# Reading a nanobody interface with a Sel1 repeat protein

The target is a Sel1 repeat family protein, or possibly one domain of it, from Gloeobacterales cyanobacterium ES-bin-313.

Target sequence: MSALREGIEAFEEGSFSAALVLLEPFALQGNAQAQCLLGNIYHLNLGGLGDPSKALFWYLSASQQGYSVATNNLAGLYLSGECGVEKDANRSKELYLKAREQGFIHA

Starting nanobody: QVQLVESGGGLVQAGGSLRLSCAASGIHYPQMWKAWYRQDPGKQRALVARIDMGRHQVYDDSVKGRFTISRDNAKNTVHLQMNSLKPEDTAVYYCNAAYRQKPMIYWGQGTQVTVSS

The two are predicted to dock like this:
């Protein structure tokens, strides 16, 4: 099992400290899925590991690569005004549309 | 397209009750957790209550015994019964749905709850 796969599985199992350690090297190397999962950990305070500045950083990194799920999650920050961005309904709407253009498909 | 729509917010006196409802459309998520978060001005959204498919419920300590989360999978709704309300419960409340197994997160538009003295 690859270290990336182990990090994703740790996230899925709720082992967020382990997920963070395993995923961070891949996020630093540009893996957009890893970046988005780190964003989720930091945004939602998963495992008590919340860090608003890091949440924004990782969502932006993944969104700038065209990773549609990160663009969708970034839109959610503007909806409420979190993680250092001000509430901006127009920006949120633009980002939800951009996520669809990037191929975001609802599960 | 997915939408989460909150309803049931409003102005109420301390000691009163409100029932928040959240209707989901565009998807049916029996395997997702569903939750209510609250946001105070200038703050991050914080968990109020969560319910999963196993009917396990998690509550913030400040609302235990006063708030009850419930879900209706047939109607694809989640509810928050808010009893014995206090001025400290004043906030914007957001409906949330998320998979544990996938990175997408869904939010409603928020509903204002205001509790007066």
């Amino acid at each position: 099992m690859s270290a990336l796969r182990e990090g994703i599985e740790a996230f899925e199992e709720g082992s967020f400290s382990a997920a963070l350690v395993l995923l961070e090297p891949f996020a630093l190397q540009g893996n957009a899925q890893a970046q988005c999962l780190l964003g989720n950990i930091y945004h939602l305070n998963l495992g008590g590991l919340g860090d608003p500045s890091k949440a924004l950083f990782w969502y932006l990194s993944a969104s700038q690569q065209g990773y549609s799920v990160a663009t969708n999650n970034l839109a959610g920050l503007y909806l409420s005004g979190e993680c250092g961005v001000e509430k901006d309904a127009n920006r949120s709407k633009e980002l939800y549309l951009k996520a669809r253009e990037q191929g975001f498909i609802h599960a | 397209q997915v939408q989460l729509v909150e309803s049931g917010g409003g102005l109420v006196q301390a000691g009163g009750s409100l029932r928040l409802s959240c209707a989901a459309s565009g998807i049916h998520y029996p395997q997702m957790w569903k939750a209510w978060y609250r946001q105070d001005p200038g703050k991050q959204r914080a968990l109020v209550a969560r319910i999963d498919m196993g009917r396990h419920q998690v509550y913030d300590d400040s609302v235990k015994g006063r708030f009850t989360i419930s879900r209706d999978n047939a109607k694809n709704t989640v509810h928050l019964q808010m009893n014995s309300l206090k001025p400290e419960d004043t906030a914007v409340y957001y409906c949330n749905a998320a998979y544990r197994q996938k990175p997408m997160i869904y939010w409603g538009q928020g509903t204002q709850v205001t509790v007066s003295s």

Residues are numbered sequentially along each chain, without an antibody numbering scheme. All structures and binding outcomes here are computed, and none has been tested experimentally.

The binder's CDR3 lies against the target's helices, where the backbones of binder P103 and I105 hydrogen-bond to target asparagines N40, N72 and N73. Binder Y106 meets the target's tail, while framework residues Q39, Q44 and R45 hold the region around target S80 and E82.

Every substitution is made in the binder, on the running best, and is carried forward only if predicted binding improves.

## Y29V + G54V + R100F

In CDR1, Y29 touches target A107, while G54 in CDR2 has no steady partner. R100 in CDR3 rests against target E12 and hydrogen-bonds to its backbone. Is this design predicted to bind worse?

Result: Yes, far worse. No reliable pose emerges. Losing the arginine's bond may matter, but the three effects cannot be separated.

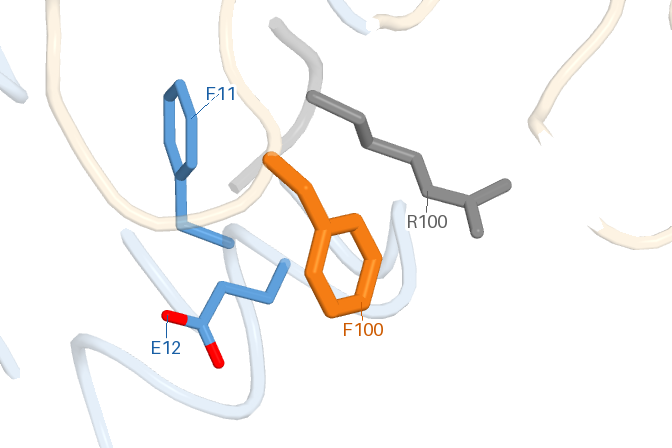
R100F near target F11 and E12, with the old side chain gray, the new one orange and target residues blue. These views use one predicted model apiece and draw its polar contacts as dashes; the description keeps to bonds found in a majority of the models.

## Y29E + P103H + I105S

Besides Y29's contact with target A107, this affects P103, against target C36, L37 and V69, and I105, against target N40, L44 and N73. Does it enhance predicted binding?

Result: No, it greatly reduces it. The placement becomes uncertain, plausibly because two nonpolar contacts turn polar at once.

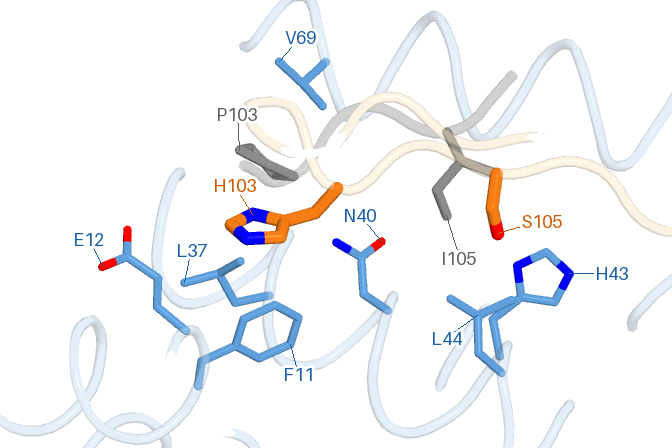
P103H and I105S, with target L37, N40, L44 and V69.

## Y29F + I105A + Y106L

Y29 and I105 change again, along with Y106, which lies against target F104 and hydrogen-bonds to target H106. Does the modelled binder hold on more or less avidly?

Result: Far less avidly, with no dependable pose. Alanine offers less bulk and leucine cannot make tyrosine's side-chain hydrogen bond, so either could contribute.

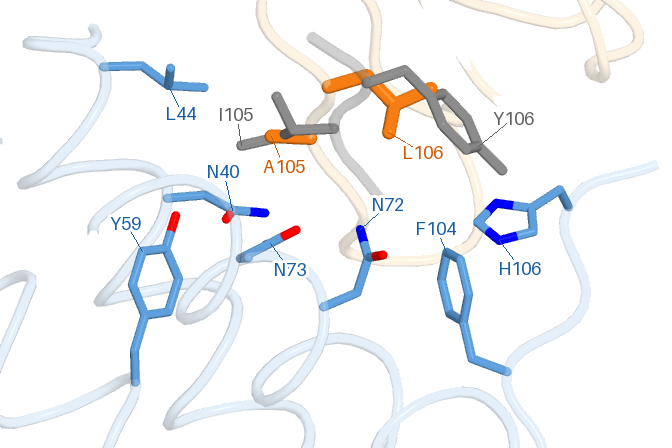
I105A and Y106L, with target N40, L44, F104 and H106.

## K102A

K102 in CDR3 only grazes target A107. Would you expect this design to bind less or more avidly than the running best?

Result: Far less avidly, by prediction. The binder finds no settled position, which so faint a contact does not explain.

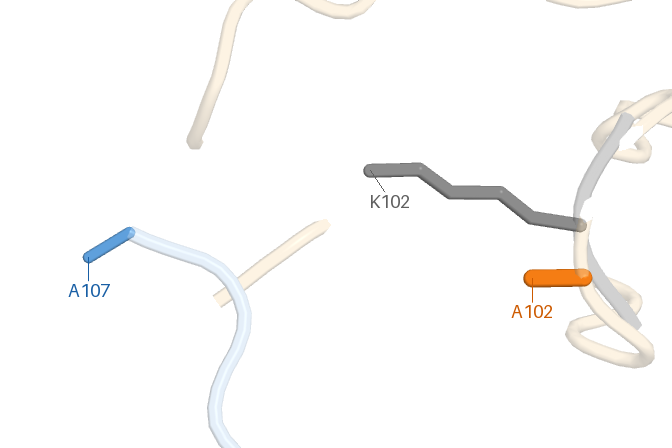
K102A beside target A107.

## I105N

The isoleucine against target N40, L44 and N73 becomes a polar residue of similar size. What is the predicted verdict?

Result: Strongly detrimental. No convincing complex forms. Despite the nearby target asparagines, this spot seems to need a hydrophobic side chain, perhaps to cover L44.

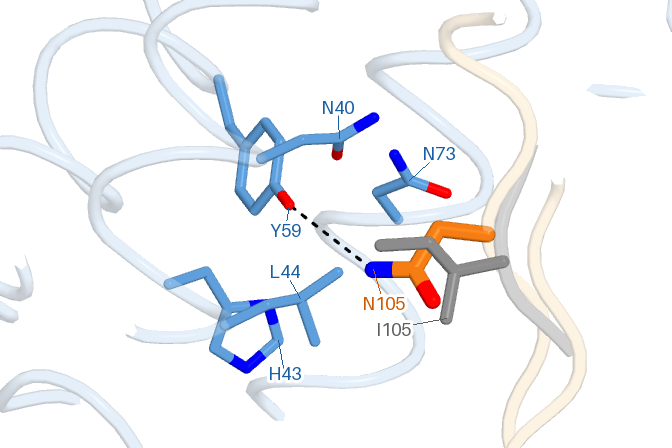
I105N among target N40, H43, L44, Y59 and N73.

## I27E + R100I + I105T

I27 in CDR1 brushes target H106 and A107, R100 bonds to target E12, and I105 touches target L44. Will predicted binding be worse?

Result: Yes, much worse. The pose is unresolved. Threonine keeps isoleucine's branching but is smaller and more polar, one of several possible causes.

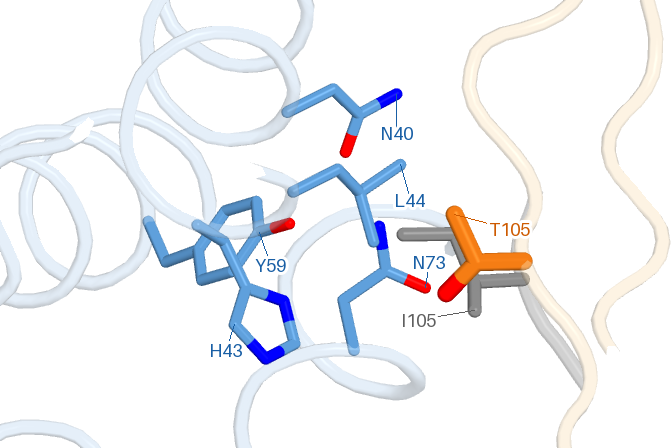
I105T with target N40, L44 and N73.

## R100F

Here only the arginine bonded to target E12 changes. Does an aromatic ring enhance computed binding?

Result: No, it reduces it sharply, leaving no trustworthy pose. In this loop, the ring apparently cannot make up for the lost hydrogen bond and the positive charge near a glutamate.

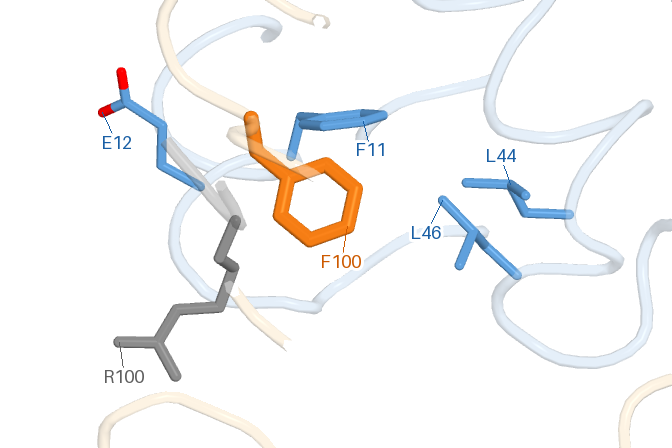
R100F with target F11, E12, L44 and L46.

## I105L

The isoleucine touching target N40, L44 and N73 becomes its isomer. Is binding predicted to be more or less avid?

Result: Far more avid, and this becomes the running best. Leucine keeps the same partners and backbone bonds. Elsewhere, binder Q39 and Y99 gain hydrogen bonds to the backbones of target G81 and A107. Branching farther from the backbone may let the loop seat better, though the local contacts do not show why.

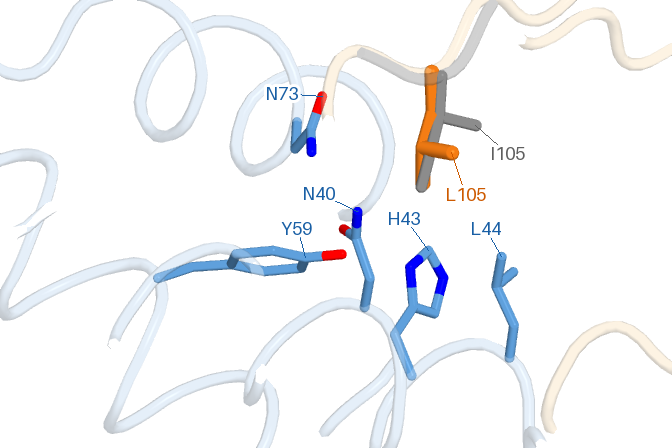
I105L among target N40, H43, L44, Y59 and N73.

## R100Y + Q101K + L105Q

R100 and Q101 both touch target E12, and L105 meets target N40, L44 and N73. How should predicted avidity compare with the running best?

Result: It is far lower. Q105 hydrogen-bonds to target N40, H43 and Y59, but Y100 loses the bond to E12 and K101 hardly reaches that residue. The two bonds gained with leucine vanish too. New polar contacts need not pay for burying a polar group, although no single substitution can be blamed.

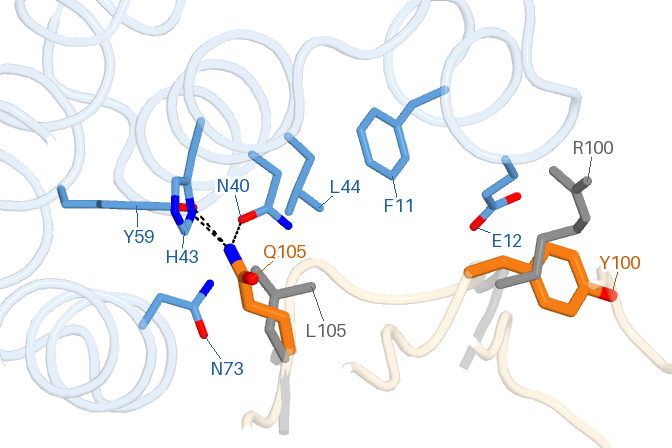
L105Q and R100Y, with target E12, N40, H43 and Y59.

## L105T

The leucine against target N40, L44 and N73 gives way to threonine. What verdict does the prediction give?

Result: Highly detrimental. No reliable pose remains, which again suggests a need for nonpolar bulk here.

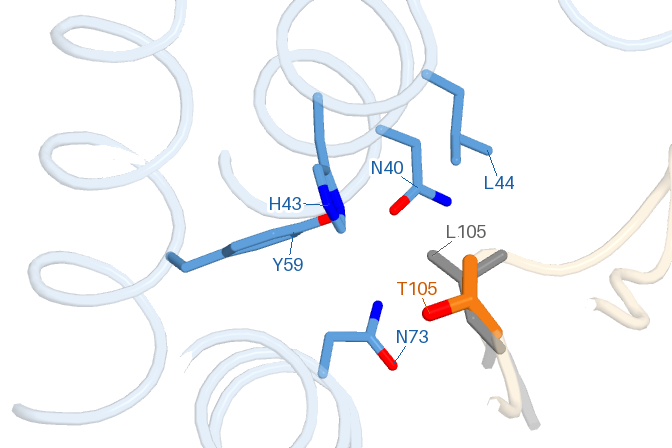
L105T with target N40, L44 and N73.

## R100G

This removes the side chain that bonds to target E12. Is the design expected to bind worse?

Result: Yes, worse. Glycine only skims target F11 and E12. Binder W33 gains contact with target F16, but framework contacts with target S80, G81 and E82 thin out. Position 100 may help set the whole binder's angle.

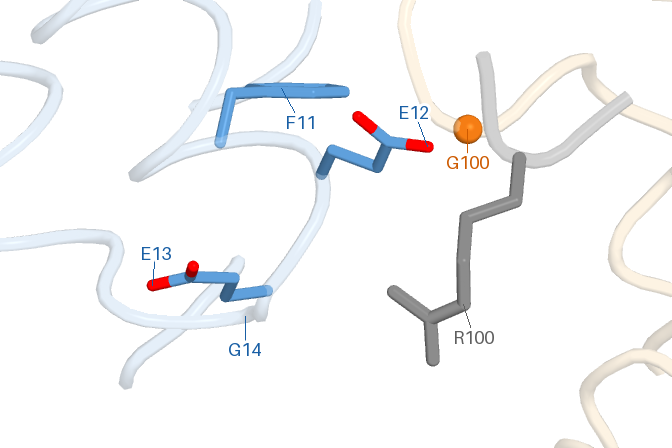
R100G beside target F11, E12, E13 and G14.

## Y99T + L105Q + Y106H

Y99 bonds to the backbone of target A107, L105 touches target L44, and Y106 meets target F104 and H106. Does this design enhance predicted binding?

Result: No, it reduces it greatly. The binder has no clear placement. Shrinking both tyrosines while making position 105 polar may weaken too many anchors.

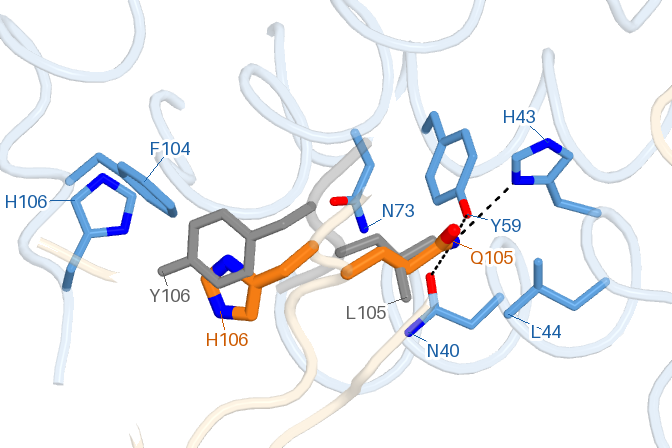
L105Q and Y106H, with target N40, L44, F104 and H106.

## K102R

In the running best, K102 rests against target A107. With arginine, is modelled binding more or less avid?

Result: Apparently neither, so lysine stays. Arginine keeps the contact, although binder R100 loses its bond to target E12. Given the alanine result, length or positive charge may be what counts.

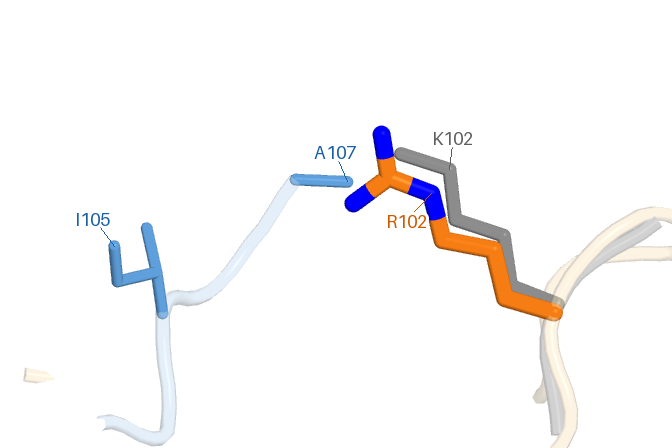
K102R near target I105 and A107.

## Q101R + K102Y + L105D

Q101 touches target E12, K102 touches target A107, and L105 touches target L44. Would you predict less or more avid binding than the running best?

Result: Far less avid, without a credible pose. Burying aspartate's charge in leucine's place is a likely cost, though it is not isolated.

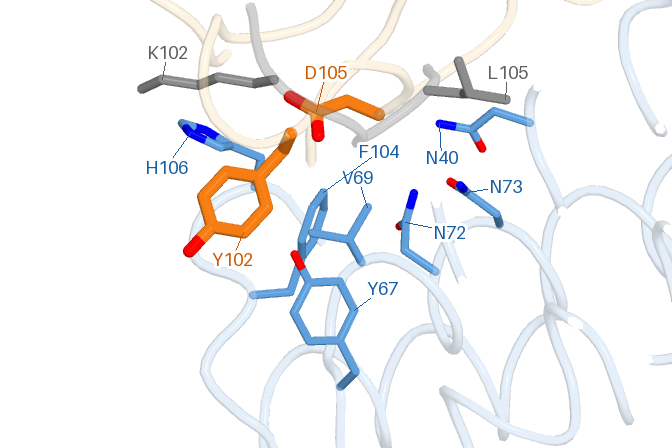
L105D and K102Y, with target N40, Y67, N73 and F104.

## Y29H + R100F + P103G

Y29 now has no steady partner, R100 bonds to target E12, and P103 lies against target L37 and V69. What is the computed verdict?

Result: Beneficial, making this the running best. H29 touches target A107, and F100 settles against target F11, N40, L44 and L46. G103 keeps the backbone bonds to target N40 and N73, while binder Q101 and K102 gain backbone bonds to target Q33 and Y67. The two bonds gained with leucine are lost.

R100F alone hurt the starting design, so context matters. Glycine's flexibility may let the ring reach this hydrophobic patch, but H29 and L105 also differ from that design.

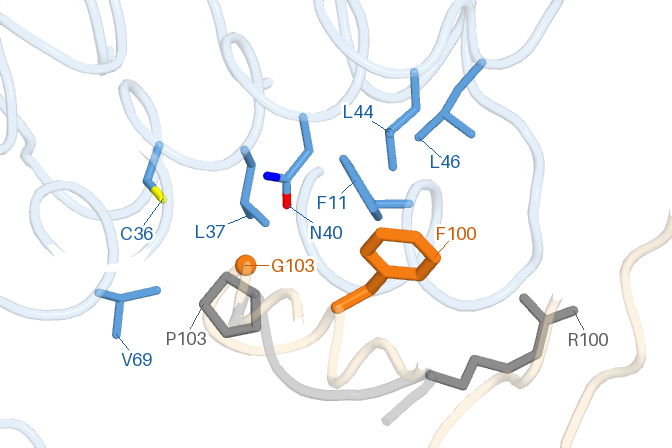
P103G and R100F, with target F11, L37, N40, L44 and L46.

## L105N

L105 now touches target L44 and N73. Is asparagine predicted to bind worse?

Result: Yes, far worse. No dependable pose survives, suggesting that the altered loop still needs a hydrophobic residue here.

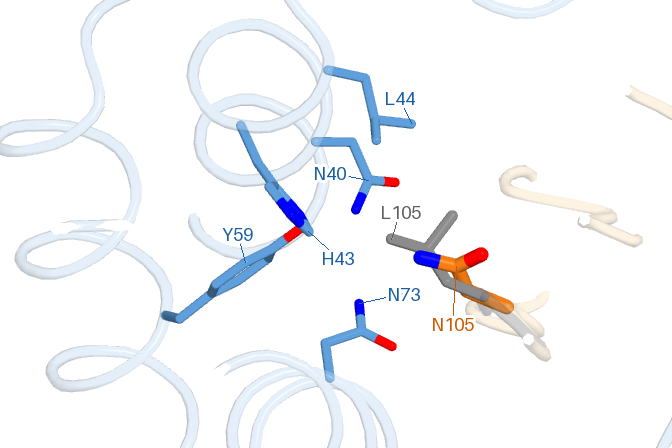
L105N laid onto the earlier design's pose, with target N40, L44 and N73.

## What this target wants

The best design overall is Y29H + R100F + P103G + I105L. It has a confidently modelled interface and is predicted to bind far better than the start.

Final sequence: QVQLVESGGGLVQAGGSLRLSCAASGIHHPQMWKAWYRQDPGKQRALVARIDMGRHQVYDDSVKGRFTISRDNAKNTVHLQMNSLKPEDTAVYYCNAAYFQKGMLYWGQGTQVTVSS

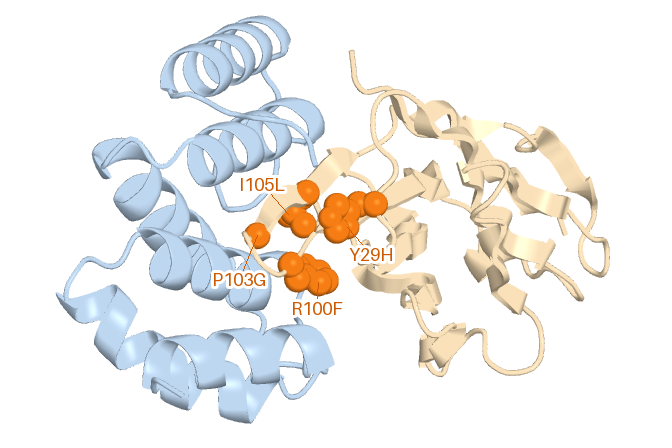
The final complex, with the target pale blue, the binder pale orange and the substituted side chains as orange spheres.

The predictions favor a CDR3 whose backbone at 103 and 105 bonds to target N40, N72 and N73, with leucine at 105 against target L44. They disfavor small, polar or charged residues at 105, and alanine at 102, where lysine or arginine serves.

At binder position 100, they favor arginine against target E12 over glycine. Phenylalanine against target F11, L44 and L46 is favored only alongside H29, G103 and L105.

The best model also retains binder Y99 and Y106 on the target's tail, and Q39, Q44 and R45 around target S80 and E82, including the R45 salt bridge to E82. None of these was changed alone, so their individual importance remains uncertain.